Interviewer: The target is a peptidylprolyl isomerase from an unclassified Catenovulum.

Target sequence: MVLYAGAKKSTKPQYATVQHILSRNPDRIAEAQKQLEKGAKFEMLARKYSNCPSAKKGGDLGEFKRGVMVKPFENAVFNGKIGEIVGPIKTKFGYHLIKINFLR

Starting minibinder: MVNEKILKKAKEIFKDQFKDDEEEIKEVIEKAKAFEEFVIEKMKSEGIENISREEILKYAEKYKNKIPNYYMYAGLLDEVLEEIEEEEKQ

Modelled complex:
């Protein structure tokens, strides 16, 4: 018999799947945002504006668990909603636009 | 020696974009370099002789699902190394 020990009352997701556009140049991030507002696809903008190697995969970072990414990135993702594009978020890596594809 | 050149270039590149984050820039670059050195070490231990930047990233795919931060570190290091290479080609 496994006893339920009063687990935390949390509905917050523990895993996220995201894409991002990363640049240390905030002007490039601002331009990417302008193009998103015009309906450009996030994947195309990641290939064009992102300096991360994930740019070749449309910005895909795969799935990660809460606690893995640097704090500002993690907070933006796990406080956001599926389908939301959040940012710009500043981290030690530069400025990010983050597309939240899945939260579980 | 390459480590010192990389760090100096990174401080140049990232100084204006981060406030008084010079210490953080150093820490990030040191971690990025350590990860790349880890990948290179694994490639050498397996007898891989073609150690180009492209091959490093291709080999690192074996570890892609372990550390999402890898891509972020690699991206910063890529920018620094590309600028250094551009200067050396001239």
């Amino acid at each position: 018999m496994v006893l339920y020990a009063g687990a935390k009352k949390s509905t917050k997701p523990q895993y996220a799947t995201v894409q991002h556009i990363l640049s240390r140049n905030p002007d490039r991030i601002a331009e990417a945002q302008k193009q998103l507002e015009k309906g450009a696809k996030f994947e195309m903008l990641a290939r064009k504006y992102s300096n991360c190697p994930s740019a070749k995969k449309g910005g895909d970072l795969g799935e990660f668990k809460r606690g893995v990414m640097v704090k500002p990135f993690e907070n933006a993702v796990f406080n956001g909603k599926i389908g939301e594009i959040v940012g710009p978020i500043k981290t030690k890596f530069g400025y990010h636009l983050i597309k939240i594809n899945f939260l579980r | 020696m390459v480590n010192e050149k990389i760090l100096k270039k990174a401080k140049e590149i990232f100084k204006d974009q981060f406030k008084d984050d010079e210490e953080e820039i150093k820490e990030v670059i040191e971690k990025a370099k350590a990860f790349e050195e880890f990948v290179i070490e694994k490639m050498k231990s397996e007898g891989i002789e073609n150690i180009s930047r492209e091959e490093i990233l291709k080999y690192a795919e074996k570890y892609k699902n372990k550390i999402p931060n890898y891509y972020m570190y690699a991206g910063l290091l890529d920018e620094v190394l590309e600028e250094i290479e551009e200067e050396e080609k001239q």

All structures and outcomes here are computed predictions, not laboratory measurements. What happens when the binder takes Val28Ile and Tyr71Arg together?

Designer: The pair is predicted to diminish binding. In the parent sequence, Val28 in the second helix touches the target's Lys92, while Tyr71 in the fourth lies against the target's Pro53 and Leu61 and hydrogen-bonds to its Lys57. The variant has no reliable placement. Arginine might be repelled by that lysine, but the two mutations can't be separated.

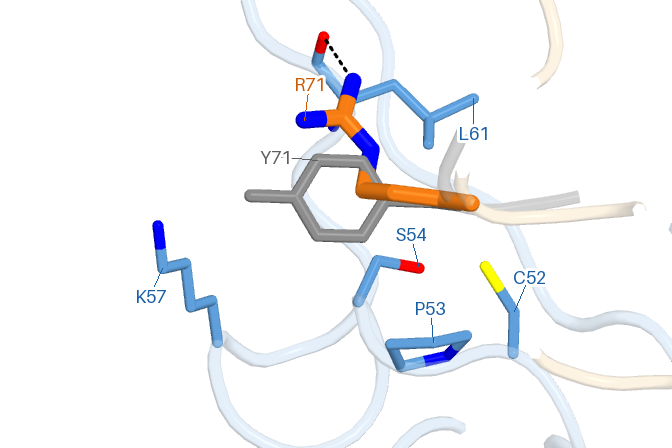
Tyr71Arg near the target's Pro53, Lys57 and Leu61, with the old side chain gray, the new one orange and target residues blue. Each close-up shows one of several predicted models, with close polar atoms joined by dashes; the description keeps to bonds found in a majority of the models.

Interviewer: What about Met72Leu?

Designer: It is expected to hurt. Met72, in the fourth helix, reaches into a pocket lined by the target's His20, Leu22, Met69, Phe73, Phe93 and His96. With leucine, the binder finds no dependable pose. Both are hydrophobic, but a shorter, branched side chain may fit less well than flexible methionine.

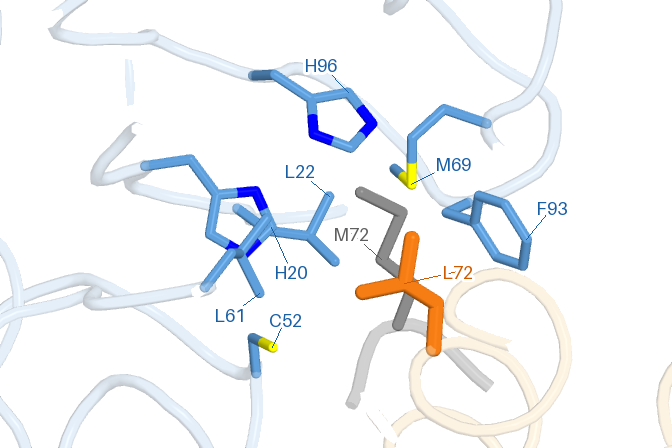
Met72Leu among the target's His20, Leu22, Met69, Phe93 and His96.

Interviewer: And Phe14Tyr, in the first helix?

Designer: That variant is predicted to bind more weakly. Phe14 rests against the target's Arg24, and adding a hydroxyl leaves the complex uncertain. Perhaps there is no room for it, though the contacts don't settle that.

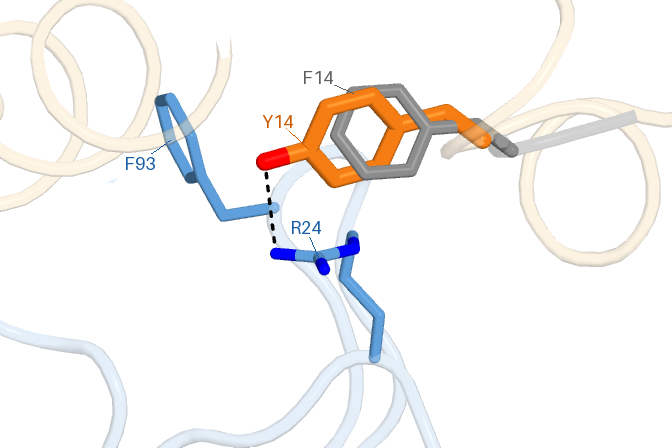
Phe14Tyr beside the target's Arg24 and Phe93.

Interviewer: How do Ile13Asp and Tyr71Leu fare?

Designer: The modelled interface deteriorates, and no convincing pose emerges. Ile13 only grazes the target's Arg24, but aspartate could unsettle the first helix. Leucine cannot make Tyr71's hydrogen bond to the target's Lys57. Either could be responsible.

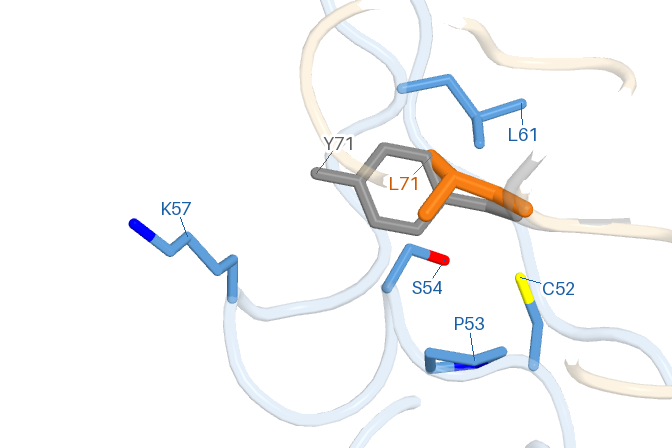
Tyr71Leu near the target's Pro53, Lys57 and Leu61.

Interviewer: What does Gln17Trp do?

Designer: It is predicted to boost binding greatly, and this variant becomes the parent sequence. Gln17, in the first helix, touches only the target's Arg24. Tryptophan keeps that contact, spreads across the target's Lys90, Lys92, Gly94 and Tyr95, and hydrogen-bonds to the Lys92 backbone. A broad ring with a hydrogen-bond donor seems well suited to lying among those long side chains. The binder's Asn65 also gains a hydrogen bond to the backbone of the target's Lys65.

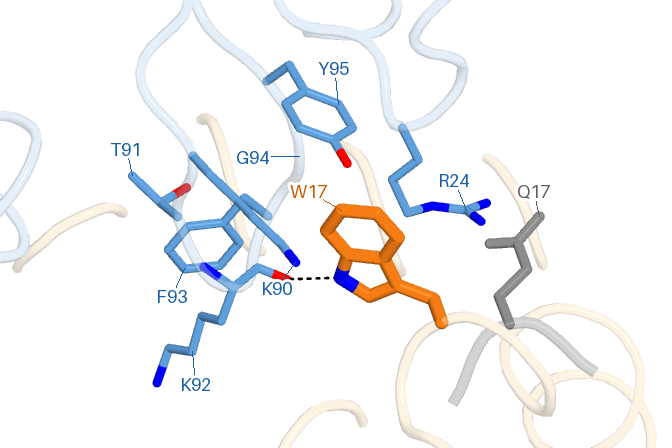
Gln17Trp by the target's Arg24, Lys90, Lys92, Gly94 and Tyr95, with the old binder laid onto the new pose.

Interviewer: Where does Tyr73Glu take that parent sequence?

Designer: The modelled interaction gets much weaker. Tyr73, in the fourth helix, meets the target's Phe93 and hydrogen-bonds to its Lys92. Glutamate still touches Phe93, but loses the bond and forms no salt bridge in its place. The binder's Asn65 loses its hydrogen bond too. An aromatic ring probably suits this spot better than a charge.

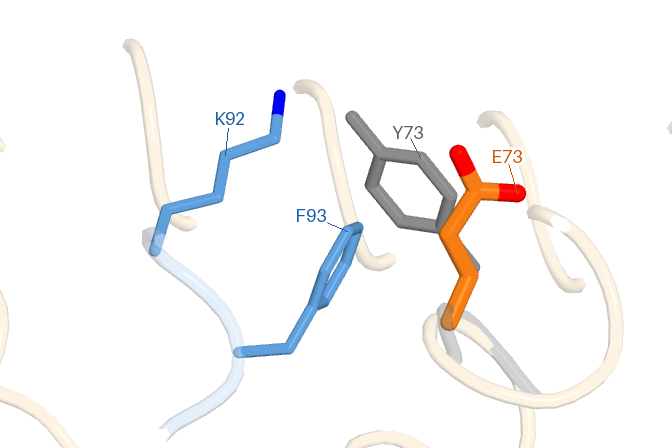
Tyr73Glu next to the target's Lys92 and Phe93.

Interviewer: And Glu61Gly, in the third helix?

Designer: Predicted binding is essentially unchanged, so the parent sequence stays. Glycine gives up Glu61's salt bridge with the target's Lys57, and the binder's Tyr71 loses its hydrogen bond to that lysine, while its Tyr73 gains packing against the target's Lys92. The links to Lys57 appear to contribute little, as is common for solvent-exposed pairs.

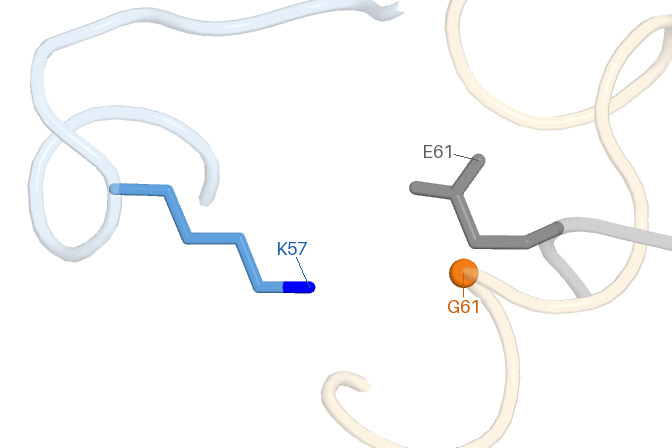
Glu61Gly near the target's Lys57.

Interviewer: Suppose Met72Asp is combined with Leu76Phe.

Designer: That is expected to hurt badly. Met72 sits among the target's His20, Phe73, Phe93 and His96, and Leu76, one helical turn along, also leans on Phe93. The variant has no trustworthy pose. Burying a charge in that pocket should be costly, though the bulkier residue at 76 may matter too.

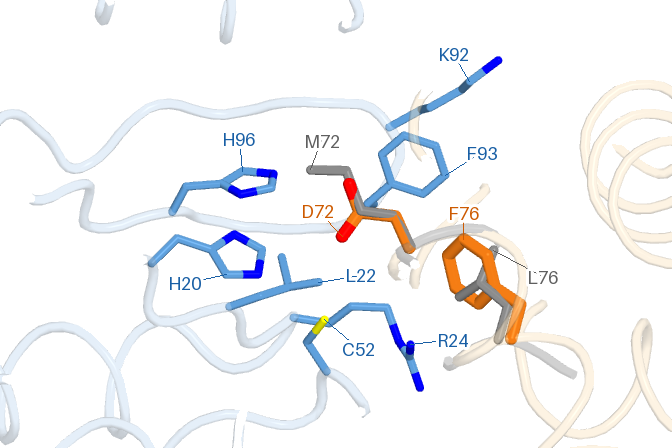
Met72Asp and Leu76Phe near the target's His20, Leu22, Arg24, Phe93 and His96.

Interviewer: What comes of Phe14Ile?

Designer: Predicted binding diminishes sharply. The ring that lay against the target's Arg24 is gone, and the binder's placement becomes uncertain. Since tyrosine also fares poorly, the position seems to need phenylalanine's particular shape, beyond being hydrophobic or aromatic.

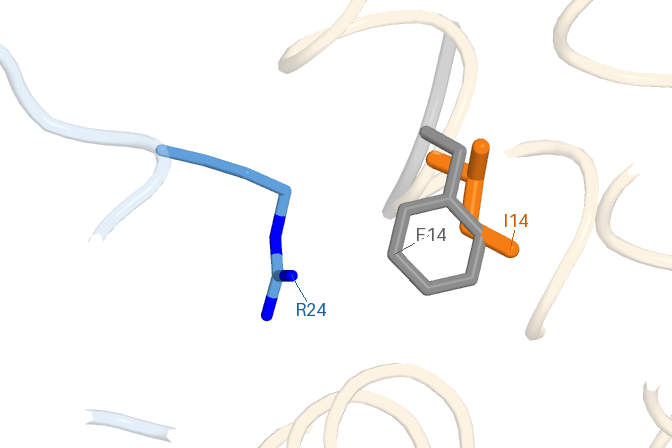
Phe14Ile beside the target's Arg24.

Interviewer: How about Trp17Glu?

Designer: The modelled interface deteriorates severely, leaving no reliable pose. Glutamate might seem a match for the target's Arg24, Lys90 and Lys92, but it can neither cover them as tryptophan does nor donate a hydrogen bond to the Lys92 backbone. Opposite charge alone apparently isn't enough.

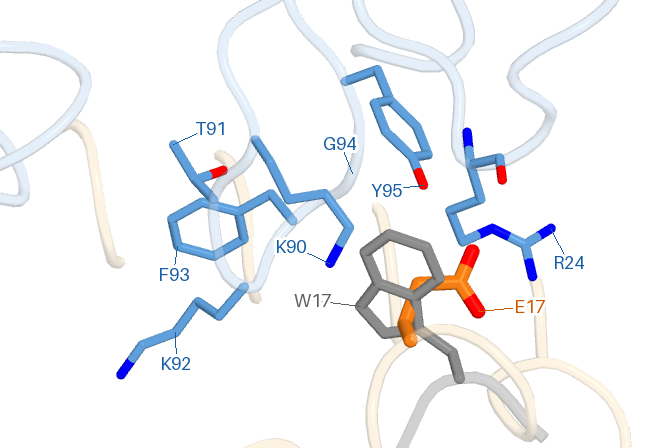
Trp17Glu by the target's Arg24, Lys90, Lys92 and Tyr95.

Interviewer: And Leu76Ser with Glu79Trp?

Designer: This variant is predicted to bind far more weakly. Serine removes the hydrophobic bulk that meets the target's Phe93, and tryptophan removes the charge that pairs with its Arg24. No settled pose results, and I can't apportion the loss between these fourth-helix mutations.

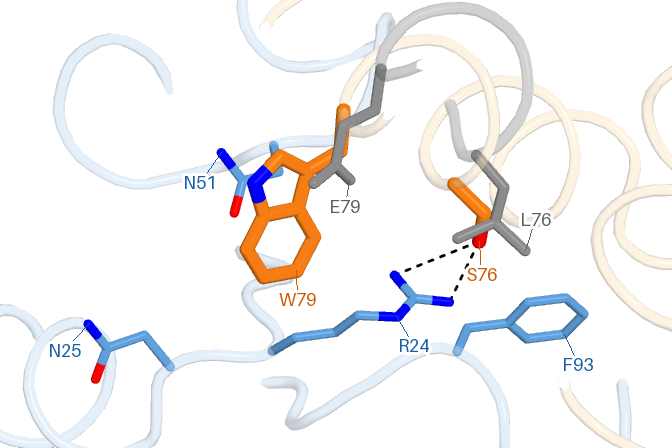
Leu76Ser and Glu79Trp near the target's Arg24, Asn51 and Phe93.

Interviewer: What is the effect of Ile13Met and Trp17Asn?

Designer: The modelled interaction gets much weaker, with no dependable placement. Ile13 merely brushes the target's Arg24, whereas Trp17 spans the patch from Arg24 to Tyr95. Small, polar asparagine is the likelier cause, consistent with glutamine and glutamate there, although the methionine isn't tested alone.

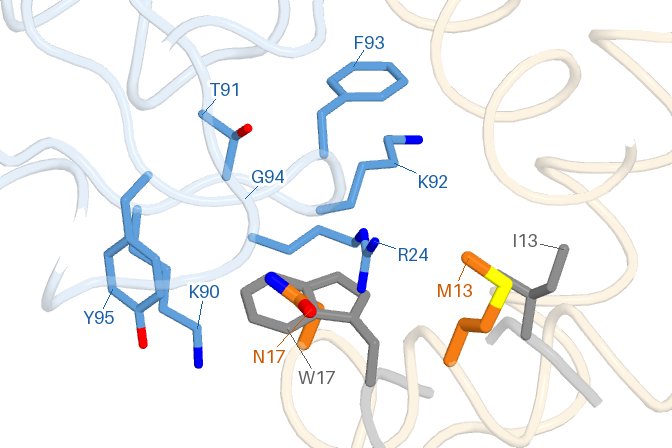
Trp17Asn and Ile13Met near the target's Arg24, Lys90, Lys92 and Tyr95.

Interviewer: Take Phe18Ala together with Tyr71Glu.

Designer: They are expected to hurt considerably. Glu71 keeps tyrosine's contact with the target's Leu61, forms a salt bridge with its Lys57 and hydrogen-bonds to its Ser54 backbone. However, Ala18 loses phenylalanine's faint touch on the target's Lys92, and the binder's Leu57 leaves the target's Pro53. The contacts don't readily explain so large a drop. Removing either ring might loosen the binder's own packing.

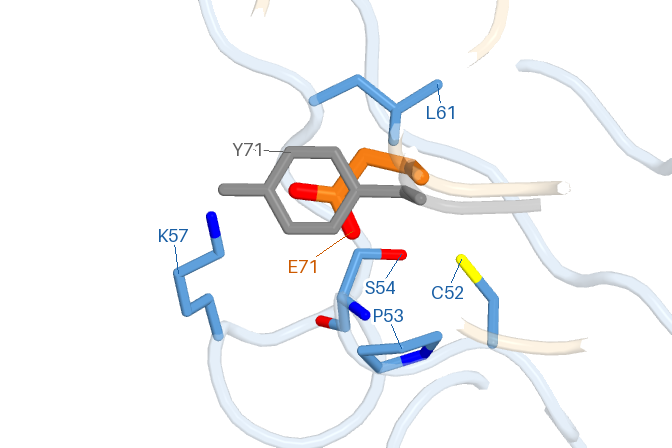
Tyr71Glu among the target's Pro53, Ser54, Lys57 and Leu61.

Interviewer: What does the model make of Gly75Asp?

Designer: It predicts much weaker binding. Gly75, in the fourth helix, lies just within reach of the target's Asn51 and Pro53. With aspartate the pose is uncertain, perhaps because a charged side chain crowds a spot where the helix passes close to the target.

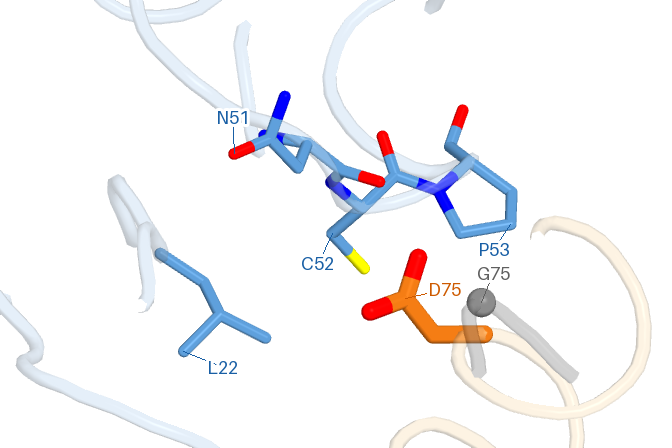
Gly75Asp near the target's Leu22, Asn51, Cys52 and Pro53.

Interviewer: And Met72Leu paired with Tyr73Leu?

Designer: The modelled interface deteriorates greatly, and no credible pose remains. The pair changes the residue in the target's pocket and removes the ring and hydroxyl that engage its Phe93 and Lys92. Met72Leu alone is unfavorable in the starting design, so it probably contributes, but Tyr73Leu's share is unknown.

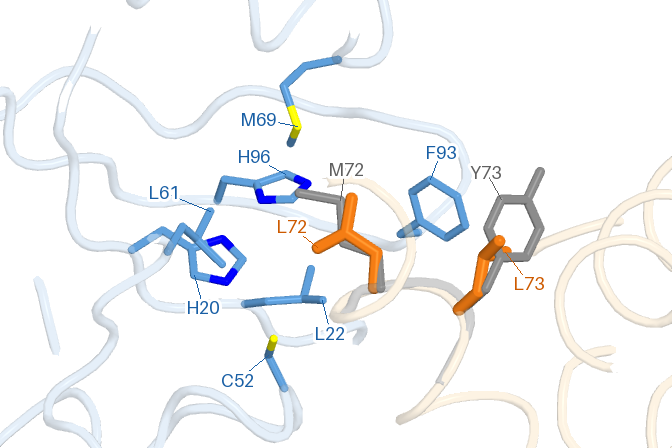
Met72Leu and Tyr73Leu, with the target's His20, Leu22, Met69, Phe93 and His96.

Interviewer: How does Glu79Asp compare?

Designer: It is predicted to diminish binding. Aspartate keeps the salt bridge with the target's Arg24, but the binder's Asn65 and Asn69 lose their hydrogen bonds to the target's backbone at Lys65 and Val70. Its Lys64 gains a salt bridge with the target's Asp60, while its Glu61 loses one. The shorter side chain may shift the whole binder to reach the arginine.

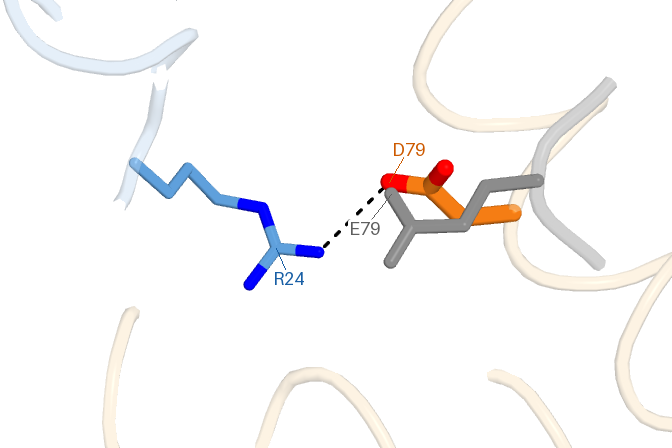
Glu79Asp beside the target's Arg24.

Interviewer: What about Leu76Phe by itself?

Designer: The modelled interaction gets far weaker. Leucine nestles against the target's Phe93, whereas phenylalanine makes no consistent target contact, and the binder's Asn65 loses its hydrogen bond. The ring probably doesn't fit. This mutation could therefore account for much of the loss seen alongside Met72Asp.

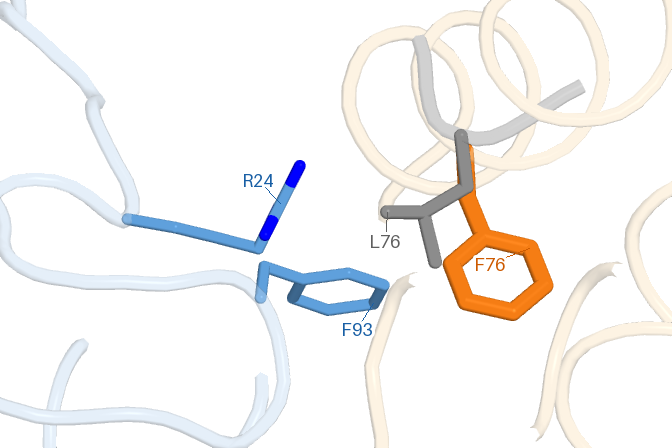
Leu76Phe near the target's Arg24 and Phe93.

Interviewer: What happens with Leu57Phe plus Glu61Gly?

Designer: The variant is predicted to bind more tightly and becomes the parent sequence. Like leucine, Phe57 in the third helix contacts the target's Pro53, and aromatic rings often stack well on proline. The links to the target's Lys57 disappear again, while the binder's Pro68, Met72 and Tyr73 gain packing with the target's Val68, Leu22 and Lys92, respectively. Since Glu61Gly alone is neutral, phenylalanine probably supplies the gain, though it may depend on the glycine.

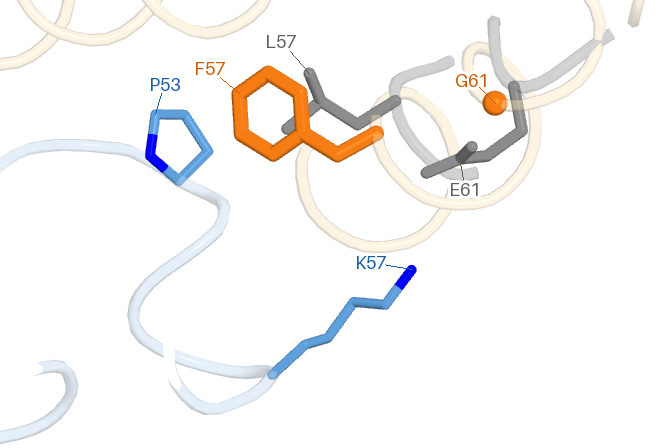
Leu57Phe and Glu61Gly near the target's Pro53 and Lys57.

Interviewer: And Asn69Ala?

Designer: It is expected to hurt a great deal. Asn69, in the loop before the fourth helix, touches the target's Met69 and Phe93 and hydrogen-bonds to its Val70 backbone. Alanine hardly reaches the first two and cannot make that bond. The binder's Asn65 also loses its hold on the target's Lys65 and Val68, and its Tyr71 leaves the target's Leu61. Asparagine seems to position this whole stretch.

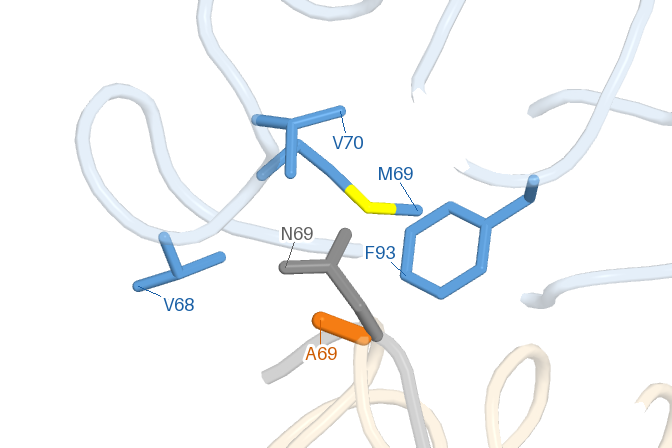
Asn69Ala by the target's Val68, Met69, Val70 and Phe93.

Interviewer: Which design comes out best overall?

Designer: The one carrying Gln17Trp, Leu57Phe and Glu61Gly. Its modelled interface is confident, and it is predicted to bind far more tightly than the starting design.

Final sequence: MVNEKILKKAKEIFKDWFKDDEEEIKEVIEKAKAFEEFVIEKMKSEGIENISREEIFKYAGKYKNKIPNYYMYAGLLDEVLEEIEEEEKQ

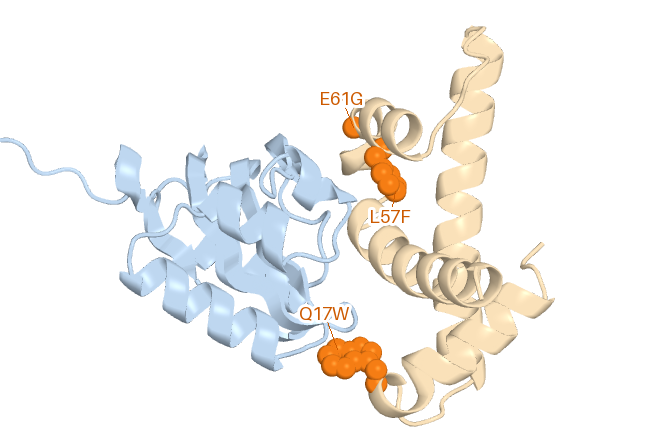
The whole final complex, with the target pale blue, the binder pale orange and side chains that differ from the start as orange spheres.

Interviewer: So what does this target want from a binder?

Designer: The predictions favor tryptophan at binder position 17, covering the target's Arg24, Lys90, Lys92 and Tyr95, with phenylalanine at 14 beside Arg24. They favor flexible methionine at 72 in the pocket, and tyrosine at 73 and leucine at 76 around the target's Phe93. Phenylalanine at 57, modelled together with glycine at 61, suits the target's Pro53. The preferred polar anchors are the binder's Asn69, bonding to the target's backbone, and Glu79, reaching its Arg24. Tyr71 is worth keeping, though it is only ever replaced alongside another mutation.

They disfavor acidic side chains at binder positions 17, 73 and 75, a ring at 76, and even conservative swaps at 14, 72 and 79. The salt bridge to the target's Lys57 looks dispensable. Overall, the predictions favor close-fitting hydrophobic side chains and hydrogen bonds to the target's backbone over extra charge.